# Reading a minibinder interface, side chain by side chain

The target is an anti-sigma factor antagonist from Actinomycetes: MEVSVTSRRSGDRTVVHVVGEIDVYTAPALREELAAQQEGAPVHLVVDLTEVPFMDSTGLGVLVGALKRARTTGGDLRLVIDQEKVLKVFRITALTQVFQIHATLDEALAAEQAVAADED

The starting design is a 70-residue minibinder: SEEIKQILQKMIIATLNEIIRIAKEKGDATLLEVGEPLRNLVESPEFGKMTEKDLRFALSAAKEFLKEVQ

The site is mostly helical. The target's Leu60, Val64, Ile92 and Leu95 offer a hydrophobic surface, with its Lys68, Arg71 and Lys88 adding positive charge, and the binder meets it with helices 2 and 4. All structures and binding changes here are computed predictions, not measurements.

Each mutant is built on the current lead, the best design so far, and compared with it. Only improvements carry forward.

## The two contact helices

The first mutant combines Phe57Asn and Phe65Tyr on helix 4. Phe57 lies against target residues including Leu60, Val89 and Ile92, while Phe65 covers the target's Leu60, Gly61, Val64 and Leu95. One would expect this mutant to bind far more weakly than the start. It cannot be placed reliably on the target, so no contacts reveal which replacement matters more.

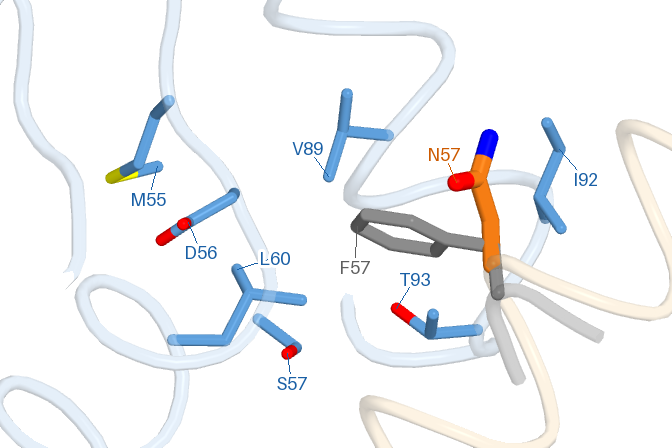
Phe57Asn near the target's Leu60, Val89 and Ile92, with the old side chain gray, the new one orange and target residues blue. Dashes in these pictures mark polar contacts in a single prediction; the description keeps to bonds found in a majority of the models.

Glu33Lys reverses the charge of a helix 2 residue that forms a salt bridge with the target's Arg71. Its predicted effect is to weaken binding. The lysine only grazes Arg71, and neighboring contacts rearrange, leaving the cause uncertain.

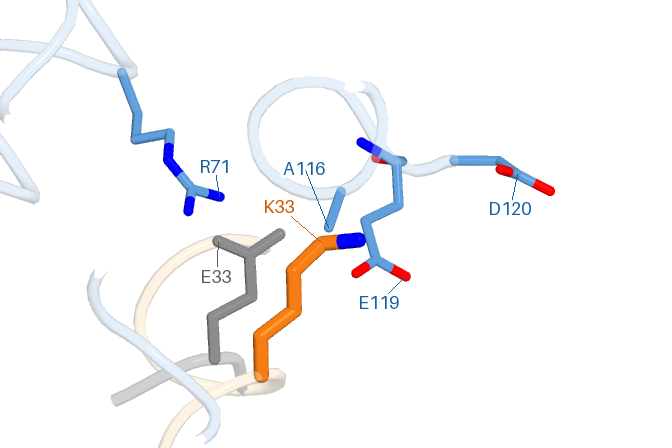
Glu33Lys near the target's Arg71 and Asp120, with the old binder laid onto the new pose.

Glu33Ile with Phe57Asn replaces both that salt-bridging residue and the ring beside the target's Val89. In the prediction, the pair appears to compromise binding severely. Ile33 rests against the target's Lys68 and Arg71, but Asn57 hardly reaches its Ile92. Lost aromatic packing is a plausible cause, though the two effects are not separated.

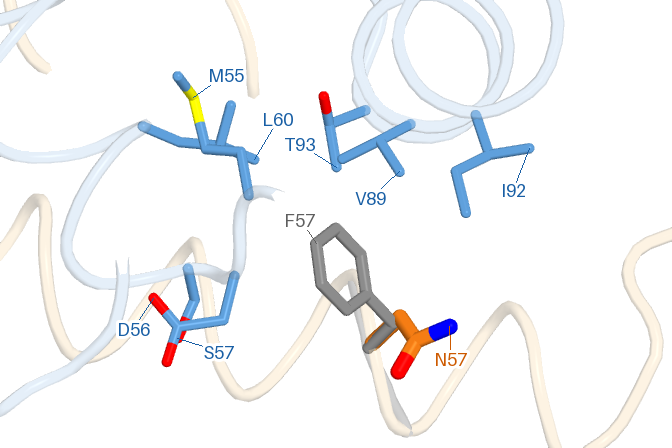
Phe57Asn among the target's Leu60, Val89 and Ile92.

Ala61Gln and Phe65Trp enlarge two helix 4 neighbors: an alanine that skims the target's Ser57, Leu60 and Thr93, and the ring over its Gly61. One would expect much weaker binding. The binder shifts, with Gln61 meeting the target's Leu60 and Thr93 and Trp65 keeping only its Leu95. The added bulk probably keeps the helix from seating as before.

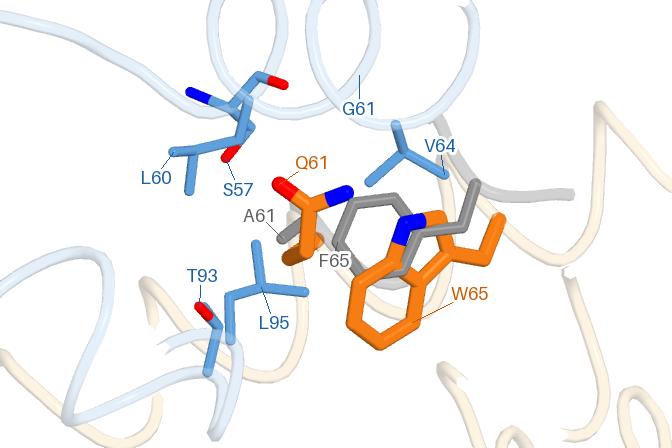
Phe65Trp and Ala61Gln facing the target's Leu60, Thr93 and Leu95.

Next come Thr30Ser and Glu68His. Thr30 brushes the target's Lys68 and Thr72, while Glu68 lies on the target's Gly61 and Gly65 and has a backbone hydrogen bond with its Lys68. Their modelled effect is to weaken binding sharply. Ser30 stays marginal, His68 hydrogen-bonds to the backbone of the target's Gly61, and the binder's Phe65 loses touch with that glycine. Disturbed packing there may contribute.

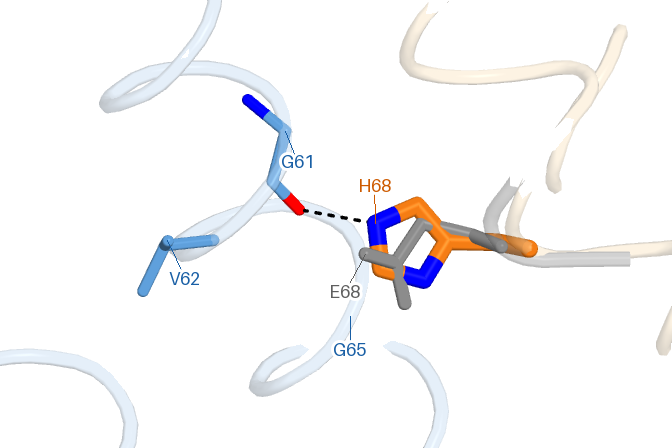
Glu68His beside the target's Gly61, Val62 and Gly65.

Ala61Val alone enlarges the alanine facing the target's Ser57, Leu60 and Thr93. As computed, it appears to damage binding badly. Valine presses against Ser57 and Thr93, while the binder's Phe65 loses the target's Leu60. A small residue here probably lets the neighboring rings sit close.

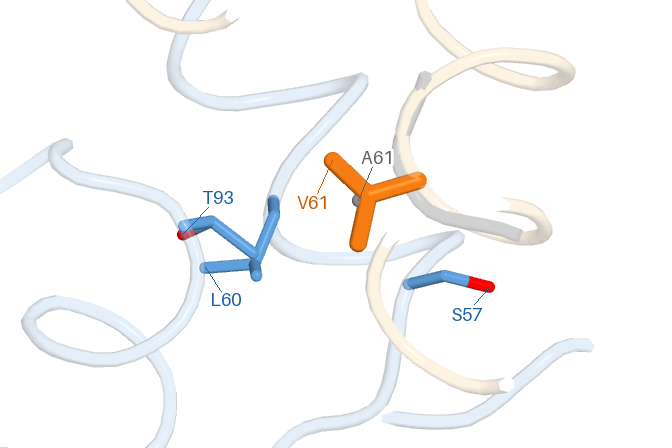
Ala61Val against the target's Ser57, Leu60 and Thr93.

On helix 2, Leu31Phe replaces a leucine resting on the target's Lys68. One would expect this mutant to bind more tightly, and it becomes the current lead. The ring reaches the target's Val64 as well, and the binder's Asp28 gains a salt bridge to Lys68. Broader hydrophobic coverage may explain the gain, although the binder's Val34 gives up both of those target residues.

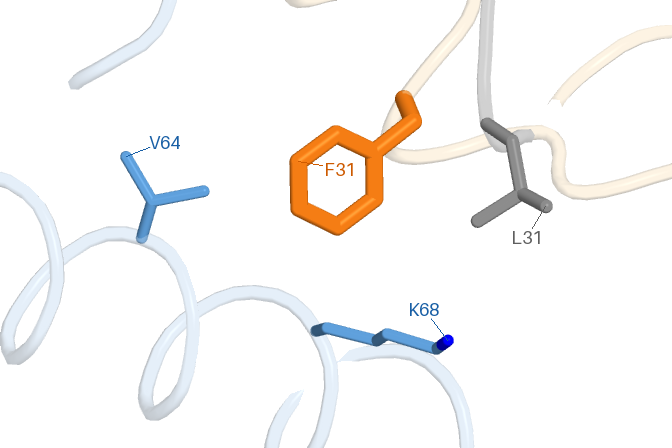
Leu31Phe by the target's Val64 and Lys68, with the old binder laid onto the new pose.

## Around the target's Ile92 and Leu60

Ala58Pro changes a helix 4 residue in faint contact with the target's Ile92 and Thr93. Its predicted effect is a large loss of binding. Proline touches them just as lightly, but the binder's Asp54 and Ala61 lose packing there. Lacking a backbone amide hydrogen, proline likely distorts the helix.

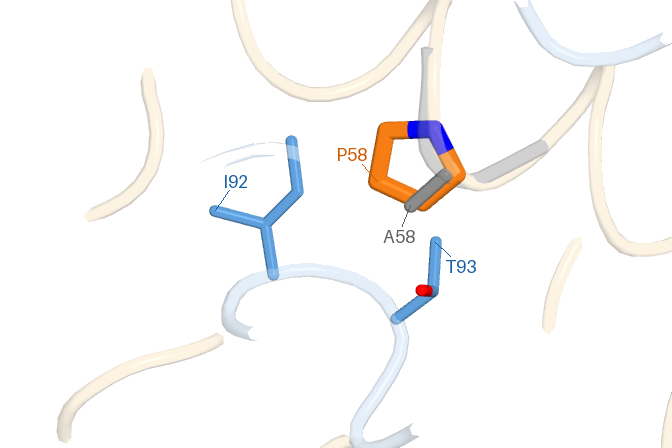
Ala58Pro near the target's Ile92 and Thr93.

Asp54Phe replaces an aspartate that, in the current lead, pairs with the target's Lys88 and leans on its Ile92. In the prediction, it appears to compromise binding heavily. The ring lies against Lys88, but that apparently cannot repay the lost salt bridge and Ile92 contact.

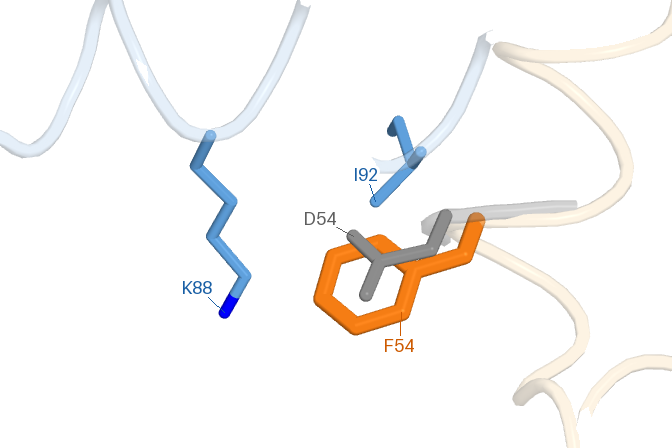
Asp54Phe beside the target's Lys88 and Ile92.

Phe57Ala removes the ring nestled among the target's Asp56, Ser57, Leu60, Val89, Ile92 and Thr93. One would expect far weaker binding. Alanine scarcely reaches this pocket, and the binder's Leu38 and Leu41 come away from the target's Ala94. Made alone, this replacement points to the ring as an anchor.

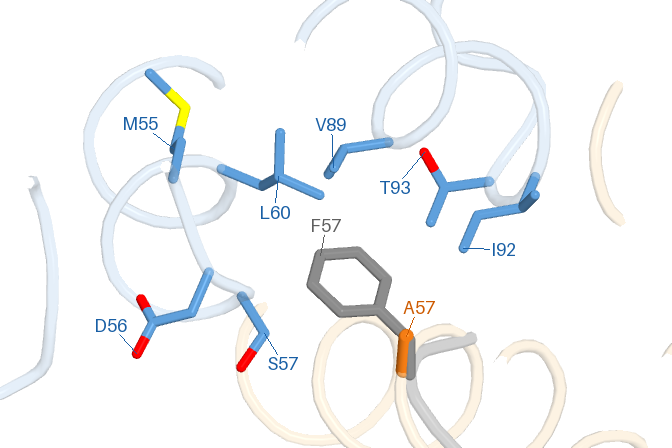
Phe57Ala among the target's Ser57, Leu60, Val89 and Ile92.

Phe65Gln and Glu68His alter the ring on the target's Leu60, Val64 and Leu95, and a glutamate now paired with its Arg31. Their computed effect is to weaken binding. Gln65 merely brushes Leu95, and His68 finds no stable partner. Lost hydrophobic packing, the lost salt bridge or both could be responsible.

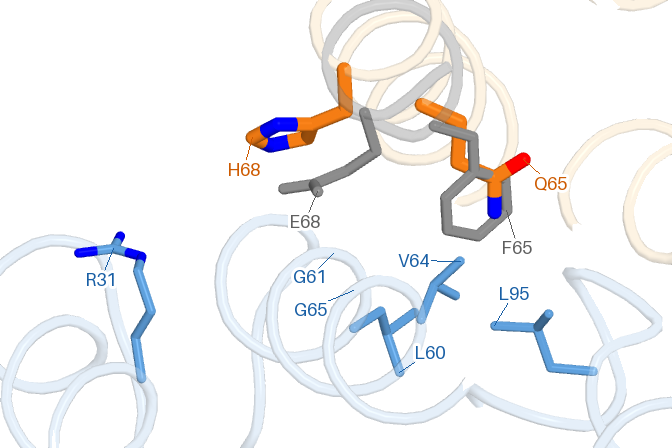
Phe65Gln and Glu68His near the target's Arg31, Val64 and Leu95.

Ile7Ala comes with Met50Phe. Ile7, on helix 1, has no lasting target contact, while the loop residue Met50 touches the target's Ile92. As modelled, the pair appears to boost binding, and both replacements join the current lead. Phe50 keeps the Ile92 contact, Ala7 stays out of the interface, and the binder's Val34 regains the target's Val64. A rigid ring may cover Ile92 better, but neither replacement can take sole credit.

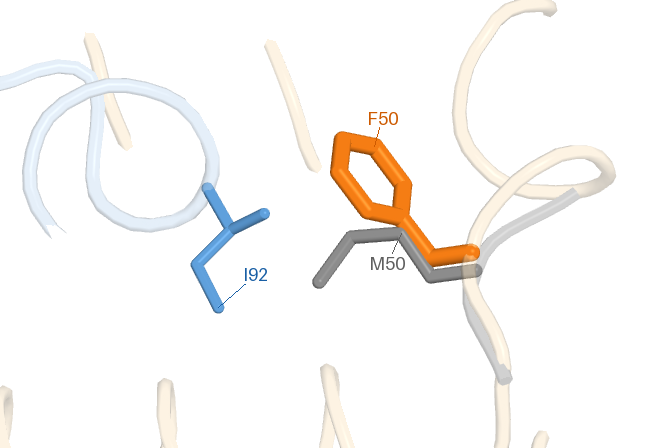
Met50Phe against the target's Ile92.

Ala58Ile and Phe65Tyr enlarge the alanine near the target's Ile92 and add a hydroxyl to the ring between its Leu60 and Leu95. One would expect this mutant to bind about as tightly as the current lead. Ile58 meets Ile92, while Tyr65 keeps the target's Leu60, Gly61 and Val64 but loses Leu95. Retaining most of the aromatic packing seems sufficient here.

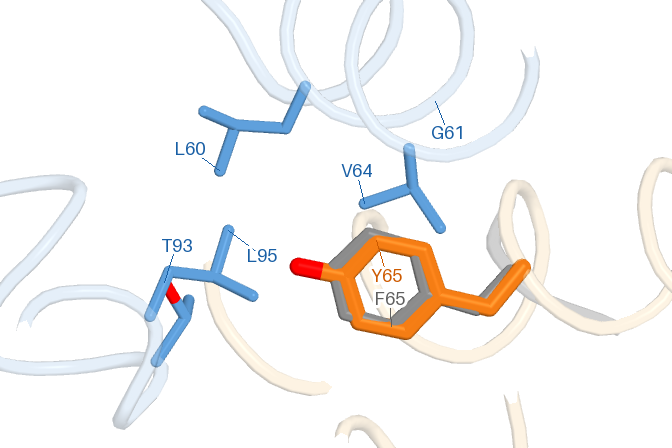
Phe65Tyr over the target's Leu60, Gly61, Val64 and Leu95.

Phe57Tyr and Glu68Leu change the ring in the target's Val89 pocket and the glutamate paired with its Arg31. Their predicted effect is to leave binding about as it is. Tyr57 retains most of the packing and hydrogen-bonds to the target backbone at Met55 and Asp56, while Leu68 lies on the target's Gly61 and Val64. These contacts may offset the missing salt bridge.

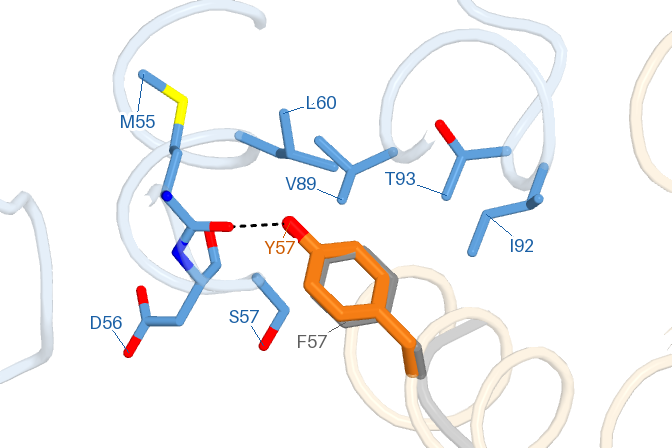
Phe57Tyr beside the target's Met55, Asp56 and Val89.

## Along helix 2 and its adjoining loop

Pro37Lys replaces a helix 2 proline that touches the target's Gln97. In the prediction, it appears to strengthen binding, and this mutant becomes the current lead. Lysine spans the target's Gln97 and Val98, the binder's Val34 gains the target's Leu95 and Val98, and the binder's Leu41 gains the target's Ile92. With no new salt bridge, the benefit may come from a longer side chain and a more regular helix.

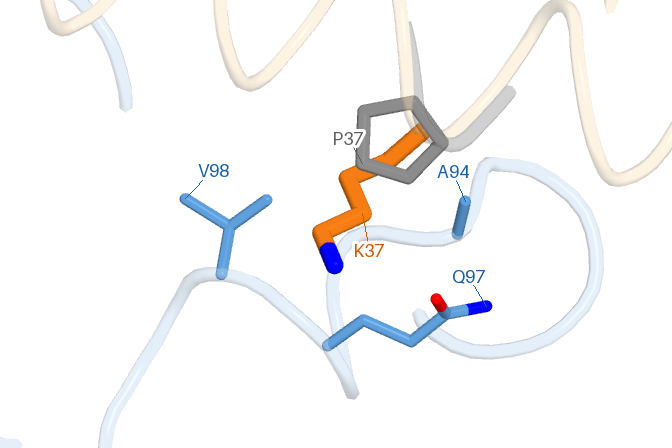
Pro37Lys near the target's Ala94, Gln97 and Val98.

Phe31Met and Glu33Phe replace the ring on the target's Val64 and Lys68 and the glutamate contacting its Arg71 and Val98. One would expect binding to stay about the same. Met31 keeps Val64, Phe33 keeps Val98, and the binder's Thr30 settles against the target's Arg71. Hydrophobic packing may cover the losses.

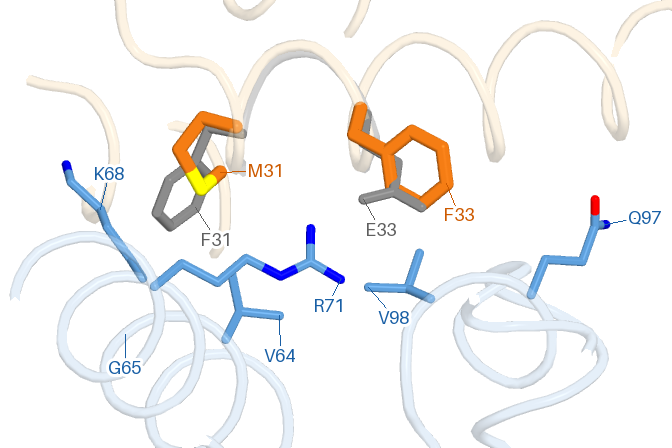
Glu33Phe and Phe31Met facing the target's Val64, Lys68, Arg71 and Val98.

Glu33Arg puts a positive charge in place of that same partner of the target's Arg71. Its computed effect is to leave binding essentially unchanged. The arginine hydrogen-bonds to the target backbone at Gln97. That alternative contact, which lysine did not make in an earlier background, may compensate for the salt bridge.

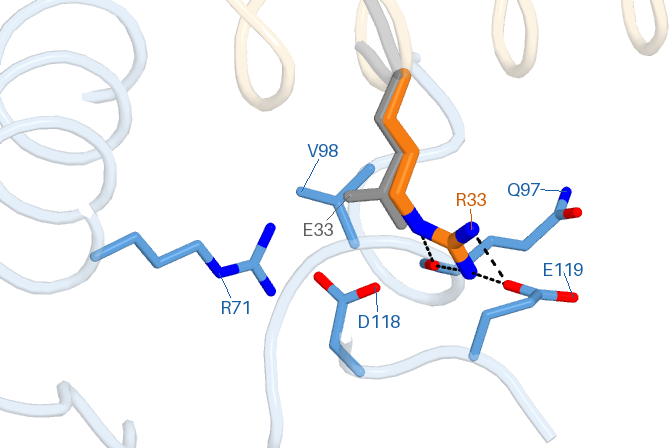
Glu33Arg near the target's Arg71, Gln97 and Val98.

Asp28Gln neutralizes a loop residue that forms a salt bridge with the target's Lys68. As modelled, it appears to make little difference to binding. Glutamine only skims the lysine, suggesting that this charge pair contributes little.

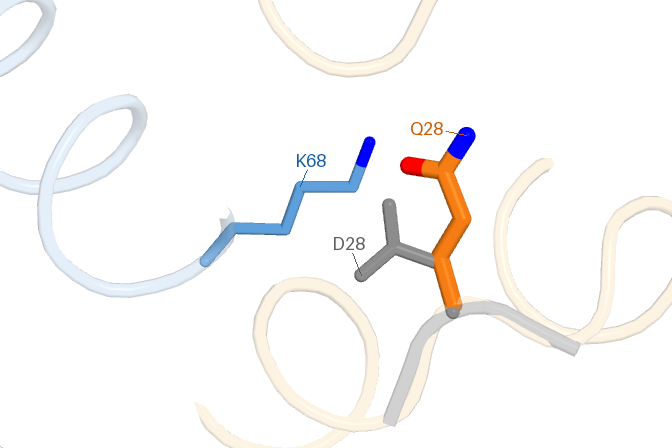
Asp28Gln beside the target's Lys68.

Leu41Ile reshapes a side chain lying on the target's Ile92 and Ala94. One would expect about equally tight binding. Isoleucine keeps only Ala94, and the binder's Lys37 loses the target's Val98. Other binder residues still cover the target's Ile92, which may explain the tolerance.

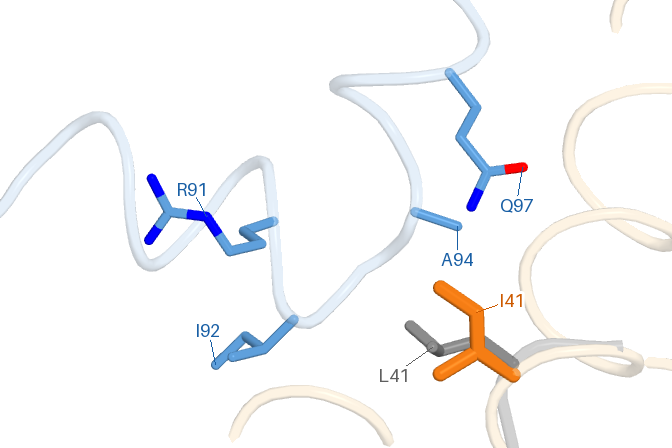
Leu41Ile near the target's Ile92 and Ala94.

## What this target wants

The best design carries Ile7Ala, Leu31Phe, Pro37Lys and Met50Phe. Its interface is confidently modelled, and it is predicted to bind far more tightly than the start.

Its sequence is: SEEIKQALQKMIIATLNEIIRIAKEKGDATFLEVGEKLRNLVESPEFGKFTEKDLRFALSAAKEFLKEVQ

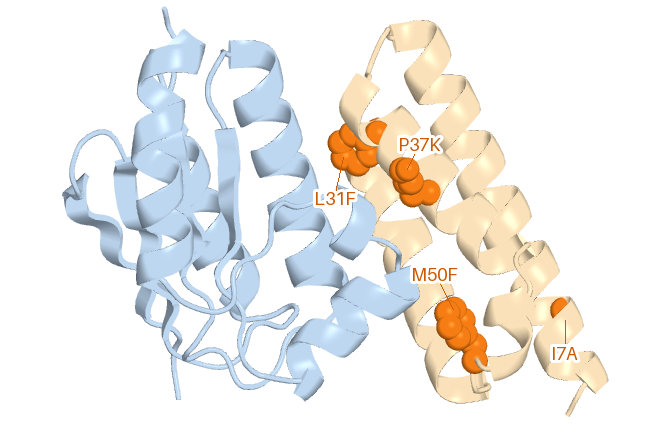
The final complex, with the target pale blue, the binder pale orange and side chains that differ from the start as orange spheres.

The predictions favor aromatic rings at binder positions 57 and 65, the first among the target's Leu60, Val89 and Ile92, the second over its Gly61 and Val64. Phenylalanine suits both, and tyrosine is tolerated at each in certain pairings. Nearby, they favor a small alanine at 61 and an aspartate at 54 facing the target's Lys88.

On helix 2, they favor a large hydrophobic residue at 31 that reaches the target's Val64, and lysine over proline at 37. Phe50 against the target's Ile92 is favored in combination with Ala7. Binder positions 28, 33 and 41 allow some variation, although lysine at 33 is disfavored.

The changes to avoid, by these predictions, cluster on helix 4: removing the ring at 57, crowding position 61, putting proline at 58, or trading the charge at 54 for an aromatic ring.